# Reading a Binder Interface, One Replacement at a Time

Target, a FAS1-like dehydratase domain-containing protein from Actinomycetota: MALSAEFLGRTYRADAAHIVSADEVRAFLHAIGEPSGDIAPPTFAIKLALAESESVMKSPELGLDWSRVVHGDQRFEYHRPIRVGDALDCETVIDAIKSVAGNDIITTRCDLTTNSELIVRSWAVLFFRGPEK

Starting minibinder: GRRLIIDIRFRPREIDPDRDLYELDATVTVIDADSGRVLKVASVSAVFRRKKDEPLPLAFVMRKILYAAGREAMDFLR

Co-folded model of the target and the binder:
């Protein structure tokens, strides 16, 4: 069943802000071979954005089959770096829904904000393959 | 500060269809959001096996891409 267009534009907000810790930023910097510091690498945001998008997209009301998911494109728009100590609120929007030949193509947008200031906007394109046969 | 776009485009490809062997190619593009100028293009590939009825190992593949994209884009955020 194709995902209903009624979900287009719906907004989902995470229950609590994520406080960016020194430990998690340091671990990510170490993993990519960069010196320790208080600025998170640009792709650090994907952990937060993907976790929230998955939570939204796994909601039973959407009826999506996660055994058939393929990650398509990913895009980040940075307005400033994420820094240790940021309290990031996450808001997810189902930004596009397309159904083609029994497959669903869904774009989610996740906004990471602090004090209502947009820090990072993230888009993920997810492709849900239709059943074989 | 500088506004950046970091675009990651995935292209899956079957290596051996009879053995469930796949390659995921990723192109990482760093763009100055104000001018539209491309600052850097980098490519990363990961090879993985997907057993019948298993989900794709998304976390593993994304970890490789997160590391590559982070390394490629880090200097533009300073």
């Amino acid at each position: 069943m194709a995902l209903s267009a009624e979900f287009l534009g719906r907004t989902y907000r995470a229950d609590a802000a994520h406080i960016v810790s020194a430990d998690e930023v340091r671990a990510f910097l170490h993993a990519i071979g960069e010196p320790s510091g208080d600025i998170a690498p640009p792709t650090f945001a994907i952990k937060l954005a993907l976790a929230e998008s998955e939570s939204v997209m796994k909601s039973p009301e959407l009826g999506l089959d996660w055994s058939r998911v393929v990650h398509g494109d990913q895009r980040f728009e940075y307005h400033r770096p994420i820094r240790v100590g940021d309290a990031l609120d996450c808001e997810t929007v189902i930004d596009a829904i397309k159904s083609v030949a029994g497959n669903d193509i869904i774009t989610t947008r996740c906004d990471l904000t602090t004090n209502s200031e947009l820090i990072v906007r993230s888009w993920a394109v997810l492709f849900f393959r239709g059943p074989e046969k | 500060g500088r506004r950046l776009i970091i675009d990651i485009r995935f292209r899956p490809r079957e290596i051996d269809p009879d053995r469930d062997l796949y390659e995921l190619d990723a192109t990482v593009t760093v763009i100055d959001a104000d001018s539209g100028r491309v600052l850097k293009v980098a490519s990363v590939s990961a090879v993985f096996r997907r057993k019948k009825d298993e989900p794709l190992p998304l976390a593993f593949v994304m970890r490789k891409i997160l590391y590559a994209a982070g390394r490629e884009a880090m200097d533009f955020l300073r």

## The site

Every structure and every outcome below was computed, not measured; whether any of these designs really binds is unknown.

The target offered an edge strand, V69 to Y78, flanked by a loop (I39 to T43) and a helix carrying F28, A31 and I32. The surface was mostly greasy, with acidic residues at E34, D73 and E77. The binder answered with two elements. Its first strand, L4 to F10, paired with the target's strand, while its helix, from position 59 to 77, lay over the target's loop and helix. At the edges, binder R3 and R78 formed salt bridges with target E77 and E34.

Each design below started from the best design so far, and its replacements were kept only if it took over that place.

## R9→N, L66→I and A73→F

In the binder's strand, R9 lay against target D73. On the helix, L66 touched T43 and I46 and made a backbone H-bond to T43, while A73 met P42. The trio was predicted to be neutral, and the best design so far stayed unchanged. N9 made an H-bond to D73, and I66 kept its neighbors and added F28, but the backbone H-bond was lost. F73 made only slight contact with P42. Isoleucine is about as large and greasy as leucine, which probably explains why little changed at 66.

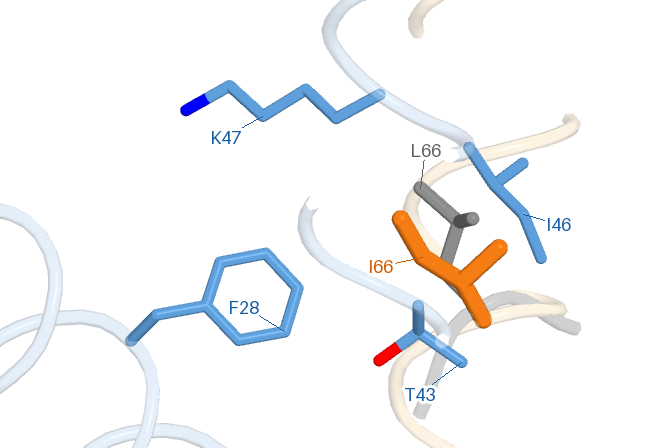
L66→I near the target's F28, T43, I46 and K47, with the old side chain in gray, the new one in orange and the target's residues in blue. In every panel, a dashed line is a polar contact in that particular model; the text counts only contacts that most of the models share.

## M62→I, L66→V and Y67→L

All three sit on the helix. M62 touched target H71, L66 reached T43 and I46, and Y67 covered F28, A31 and I32. This design came out level with the best design so far, which was retained. Every new side chain met the same target residues as the old one. Greasy had replaced mostly greasy, so a neutral prediction is unsurprising.

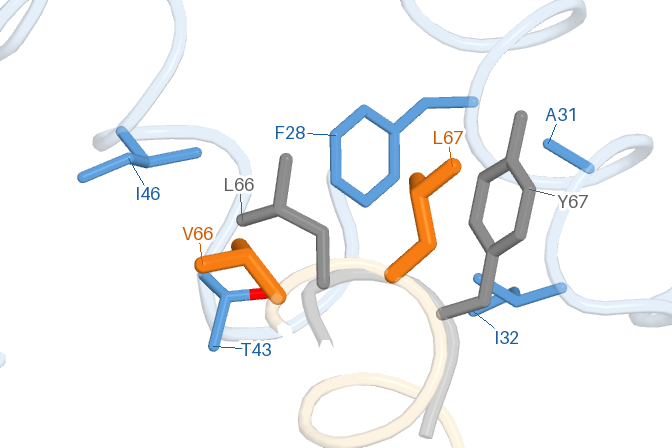
L66→V and Y67→L beside the target's F28, A31, I32, T43 and I46.

## I5→R, I8→P and L56→F

Strand residue I5 lay against target R75 and E77, I8 paired backbone to backbone with Q74, and loop residue L56 touched V70. Together, the replacements were predicted to be strongly deleterious, and none was kept. The strand pairing slipped: L4 now paired with F76 instead of Y78, and the I8 pairing with Q74 was gone. F56 moved to V69. R5 sat close to R75, and this clash of like charges probably hurt, though the trio cannot be separated.

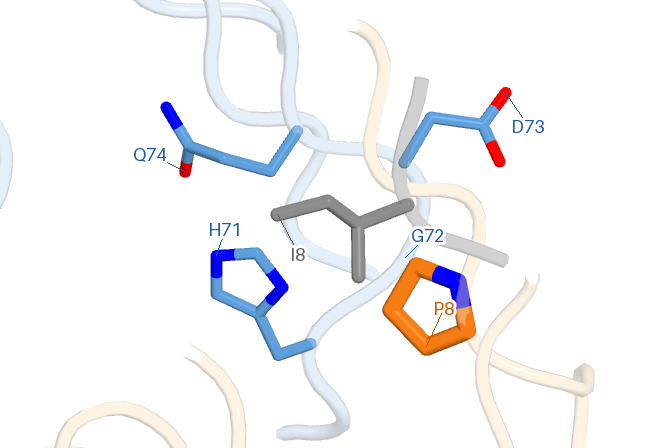
I8→P near the target's H71, G72, D73 and Q74, with the old binder laid onto the new pose.

## Y67→H and G70→A

Y67 still covered target F28, A31 and I32, and G70, one helical turn on, made a backbone H-bond to T43. The pair was predicted to be beneficial and became the best design so far, carrying H67 and A70 forward. H67 touched only I32, while A70 gained contact with I32, P42 and T43. The added methyl group may have helped by filling space against greasy neighbors, but no design tested it alone.

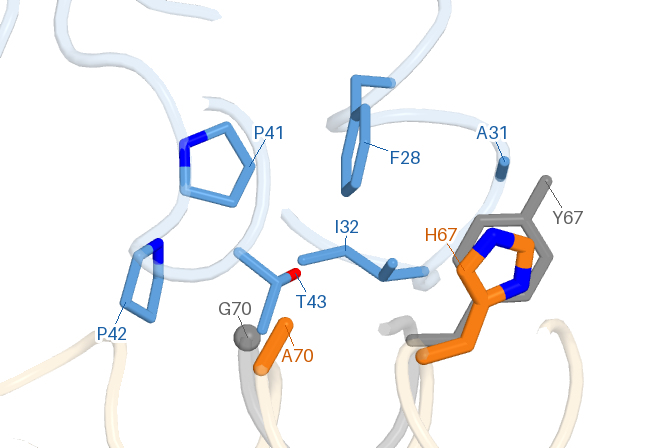
G70→A and Y67→H beside the target's F28, A31, I32, P41, P42 and T43.

## A59→R and H67→Y

A59, at the start of the helix, had no lasting contact with the target, and H67 touched I32. The prediction was neutral, so neither replacement was kept. R59 formed a salt bridge with target E54, and Y67 recovered F28 and A31. Contacts elsewhere were lost, including R9 with D73, which may have offset these gains.

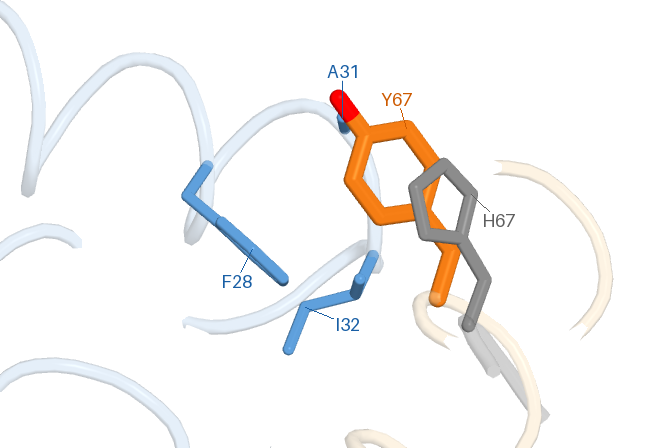
H67→Y beside the target's F28, A31 and I32.

## A59→R, H67→Y and L77→W

The previous pair returned with a third replacement, at L77 near the helix's end, where leucine touched target P42, Y78 and P81. Again the design ranked about level, and the best design so far stood. W77 added P41 and an H-bond to the backbone of A40, but this time R59 made no lasting contact. The lost salt bridge may have cancelled what tryptophan gained.

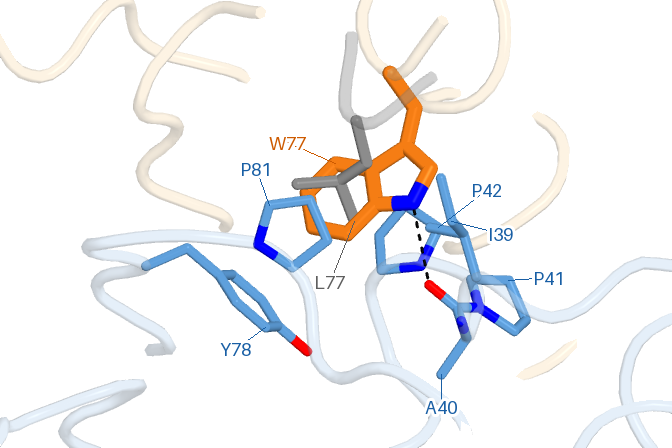
L77→W near the target's I39, A40, P41, P42, Y78 and P81.

## L4→Y, R9→T and M74→Y

L4 paired with the backbone of target Y78, R9 lay against D73, and M74 on the helix touched L29, E34, I39 and P41. The trio was predicted to be neutral and was set aside. Y4 kept the backbone pairing, and T9 had little contact with D73. Y74 kept all of methionine's contacts, adding P42 and an H-bond to the backbone of I39. Tyrosine is both greasy and polar, which likely suits this mixed patch, though without a predicted gain.

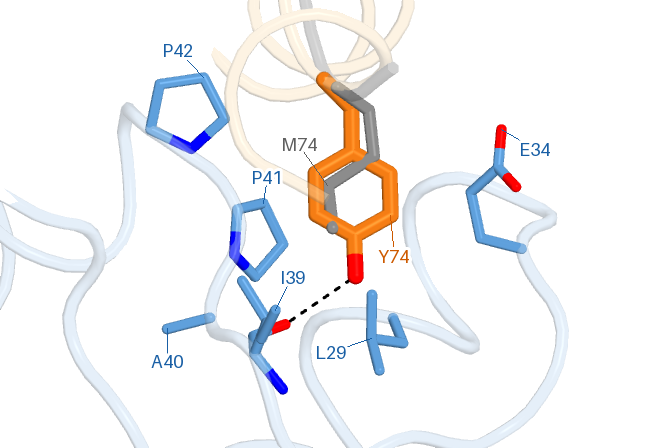
M74→Y near the target's L29, E34, I39, A40, P41 and P42.

## I8→A, F10→Y and R78→K

I8 paired with the backbone of target Q74, F10 rested on G72 and D73, and R78 bridged to E34. This design came out behind in the prediction, and the best design so far was kept. Yet A8 still paired, K78 still bridged, and Y10 made an H-bond to the backbone of G72. Nearby, M62 swapped H71 for I46, and R71 lost I32. These contacts do not clearly explain the drop.

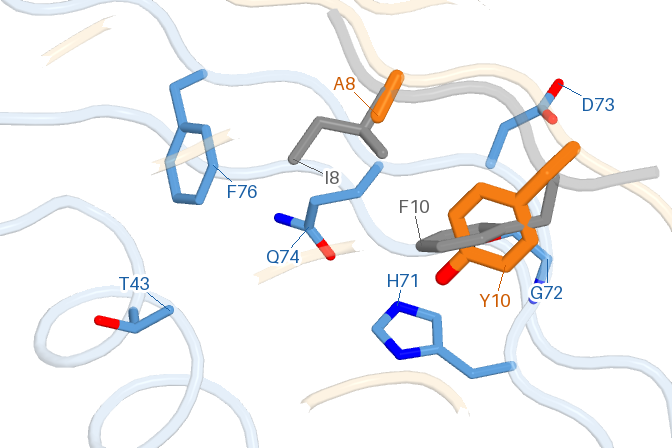
F10→Y and I8→A near the target's T43, H71, G72, D73, Q74 and F76.

## I6→W, L66→A and M74→L

I6, in the strand, touched target P42, F76 and Y78; L66 touched T43 and I46; and M74 touched L29, E34, I39 and P41. The combination was predicted to diminish binding severely, and all three were dropped. W6 kept its contacts and added T43, but A66 lost I46, L74 kept only E34, and A70 let go of P42 and T43. The smaller A66 probably left greasy surface uncovered, although the design does not isolate it.

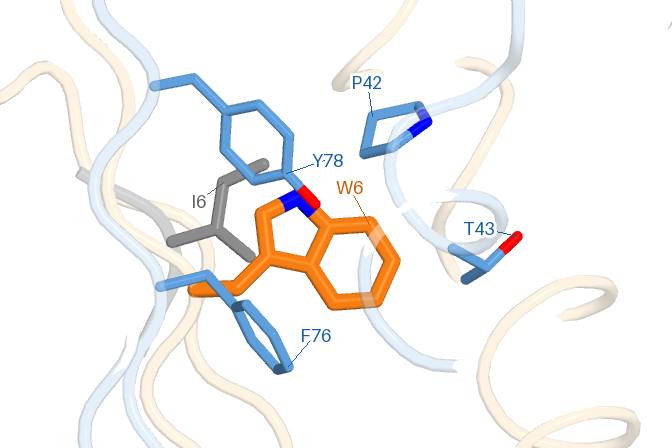
I6→W near the target's P42, T43, F76 and Y78.

## R9→T and A70→S

R9 lay against target D73, and A70 against I32, P42 and T43. The replacements were predicted to be neutral and were not kept. T9 made an H-bond to D73, and S70 bonded to both the side chain and the backbone of T43 but lost I32 and P42. At 70, new polar contact may simply have paid for lost greasy contact.

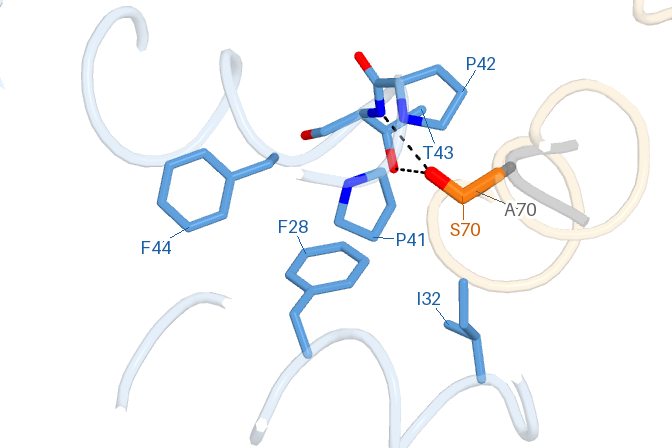
A70→S beside the target's F28, I32, P41, P42, T43 and F44.

## A59→R, L66→F and L77→F

A59 had no lasting contact, L66 touched target T43 and I46, and L77 touched P42, Y78 and P81. The trio was predicted to boost binding and became the best design so far, so R59, F66 and F77 were carried forward. R59 bridged to E54. F66 reached H71 and Q74 as well as its old neighbors and made a backbone H-bond to T43, while F77 added P41. Larger aromatic rings probably covered more greasy surface, but credit cannot be divided among the three.

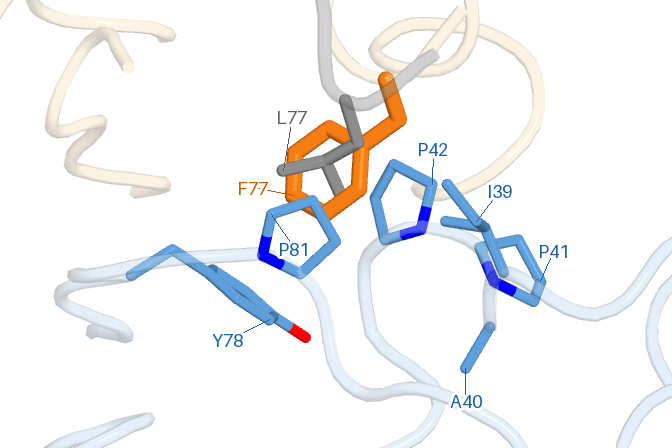
L77→F near the target's I39, A40, P41, P42, Y78 and P81.

## F10→T and M74→F

F10 touched target H71 and G72, and M74 touched E34 and P41. The pair was predicted to be neutral, leaving the best design so far in place. T10 exchanged ring contact for an H-bond to the backbone of G72, and its own backbone bonded to D73. F74 added L29 and P42. Polar contact at 10 may have made up for the missing ring.

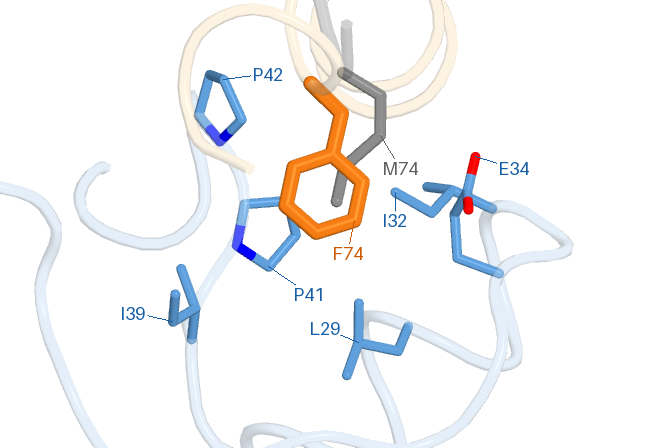
M74→F near the target's L29, I32, E34, I39, P41 and P42.

## I6→V, R59→K and A70→M

I6 touched target P42, F76 and Y78, R59 bridged to E54, and A70 touched F28, I32 and T43. This design fell far behind in the prediction, and nothing was kept. V6 retained F76 and the backbone pairing, and M70 even added P41 and P42. K59, however, made no lasting contact, and F66 lost its backbone H-bond to T43. The missing salt bridge may have contributed, but the contacts do not account for so large a drop.

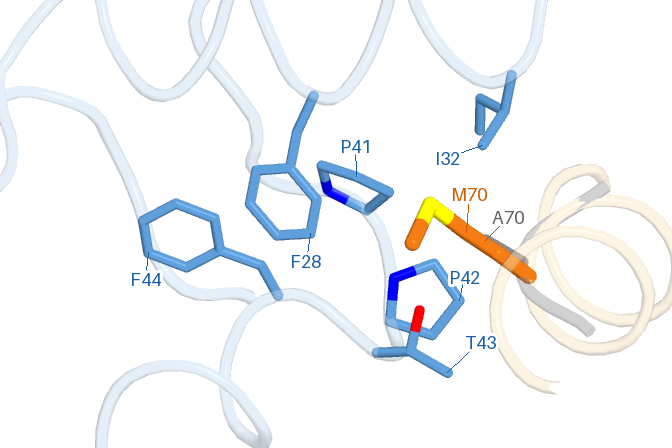
A70→M beside the target's F28, I32, P41, P42, T43 and F44.

## I6→V, L58→P and F77→W

I6 came up again, with the same contacts as before. Loop residue L58 made only slight contact with target V69, and F77 touched P41, P42, Y78 and P81. The trio was predicted to be beneficial, and V6, P58 and W77 joined the best design so far. V6 kept its backbone pairing with F76, and P58 had no lasting contact. W77 kept all of phenylalanine's neighbors and added an H-bond to the backbone of A40. That bond may have helped, but tryptophan had made it earlier without a predicted gain, so it is not the whole story.

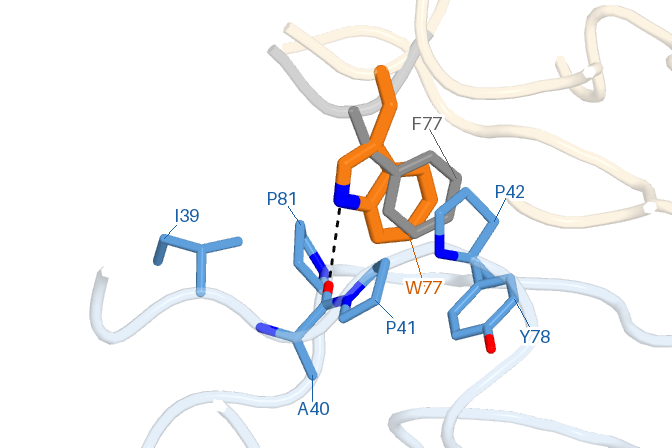
F77→W near the target's I39, A40, P41, P42, Y78 and P81.

## L4→G, R9→P and F66→H

L4 paired with the backbone of target Y78, R9 bridged to D73, and F66 touched T43, I46, Q74 and F76. The replacements were predicted to be deleterious and were rejected. G4 still paired, but P9 lost the salt bridge, leaving the binder's D7 close to the like-charged D73. H66 kept its backbone H-bond to T43, yet its side chain now met only F28. Losing both charge pairing and greasy cover is a plausible cause.

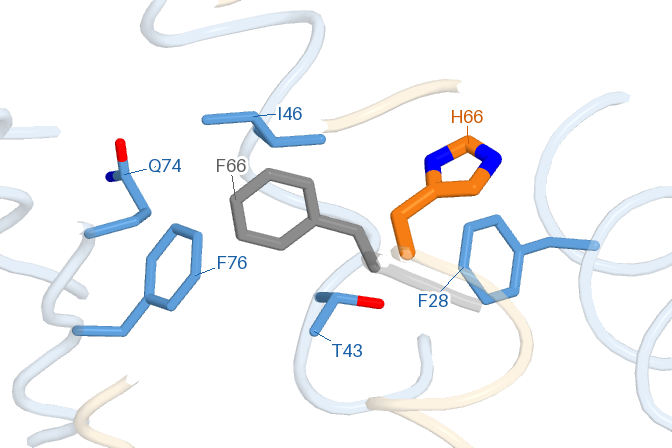
F66→H near the target's F28, T43, I46, Q74 and F76.

## R59→N, A70→V and R71→Q

R59 bridged to target E54, A70 touched F28, I32 and T43, and R71 lay against I32. This design ranked far behind in the prediction, and the best design so far survived. N59 made no lasting contact, V70 kept only I32, and Q71 had little more than a brush with E34. Backbone bonds from L56 to V69 and from F66 to T43 also disappeared. Neutral asparagine cannot replace arginine's salt bridge, which is one likely part of the loss.

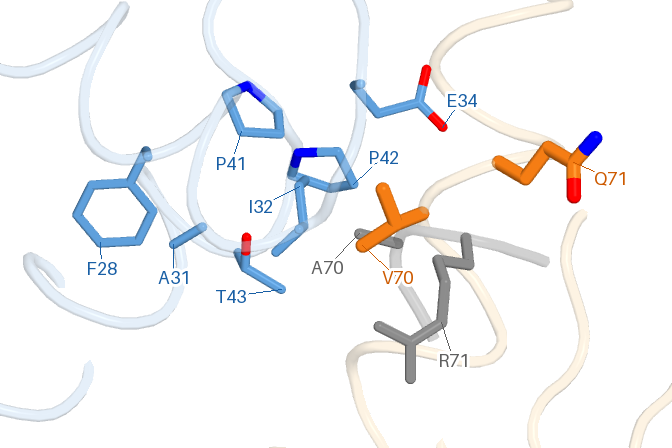
A70→V and R71→Q near the target's F28, A31, I32, E34, P41, P42 and T43.

## The best design overall

The best design overall was the one that introduced V6, P58 and W77, on top of R59, F66, H67 and A70. It was predicted to be far better than the starting design.

Best design: GRRLIVDIRFRPREIDPDRDLYELDATVTVIDADSGRVLKVASVSAVFRRKKDEPLPPRFVMRKIFHAAAREAMDFWR

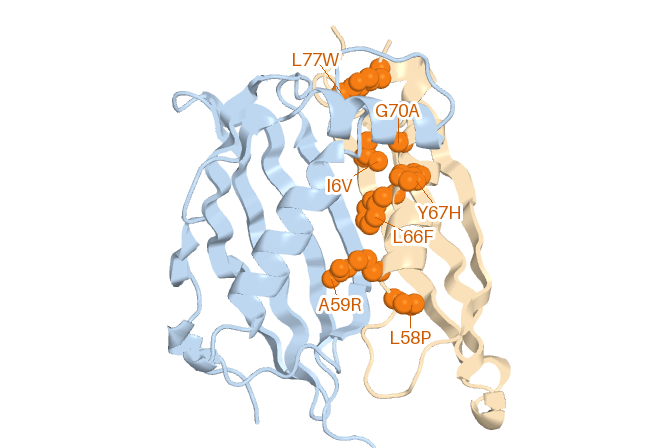
The whole final complex, with the target in pale blue, the binder in pale orange and the side chains that differ from the start as orange spheres.

## What this target wants from a binder

The predictions favor a strand that pairs cleanly with target F76, Y78 and Q74. Position 6 can be valine or isoleucine; arginine at 5 and proline at 8 appeared together in a design that fell far behind, so both are best avoided.

On the helix, the predictions favor greasy bulk at 66 and 77. Phenylalanine at 66 and an aromatic ring at 77 came with gains, while alanine and histidine at 66 came with losses. Position 70 seems to want something small: alanine did best, serine was tolerated, and methionine and valine appeared only in designs that fell far behind. Position 67 accepted tyrosine, leucine or histidine, and 74 took methionine, tyrosine or phenylalanine.

For charge, arginine at 59 can reach E54, though it was neutral in two designs; lysine and asparagine lost that bridge in designs that did badly. Position 9 tolerated asparagine and threonine, but proline there came with a loss. R3 was never varied, so its bridge to E77 is a sensible feature to keep rather than a tested one.

Most replacements were made in groups, so these are leanings, not proofs. The safest lesson is to cover the greasy loop and helix, match the acidic residues with positive charge, and leave the strand pairing undisturbed.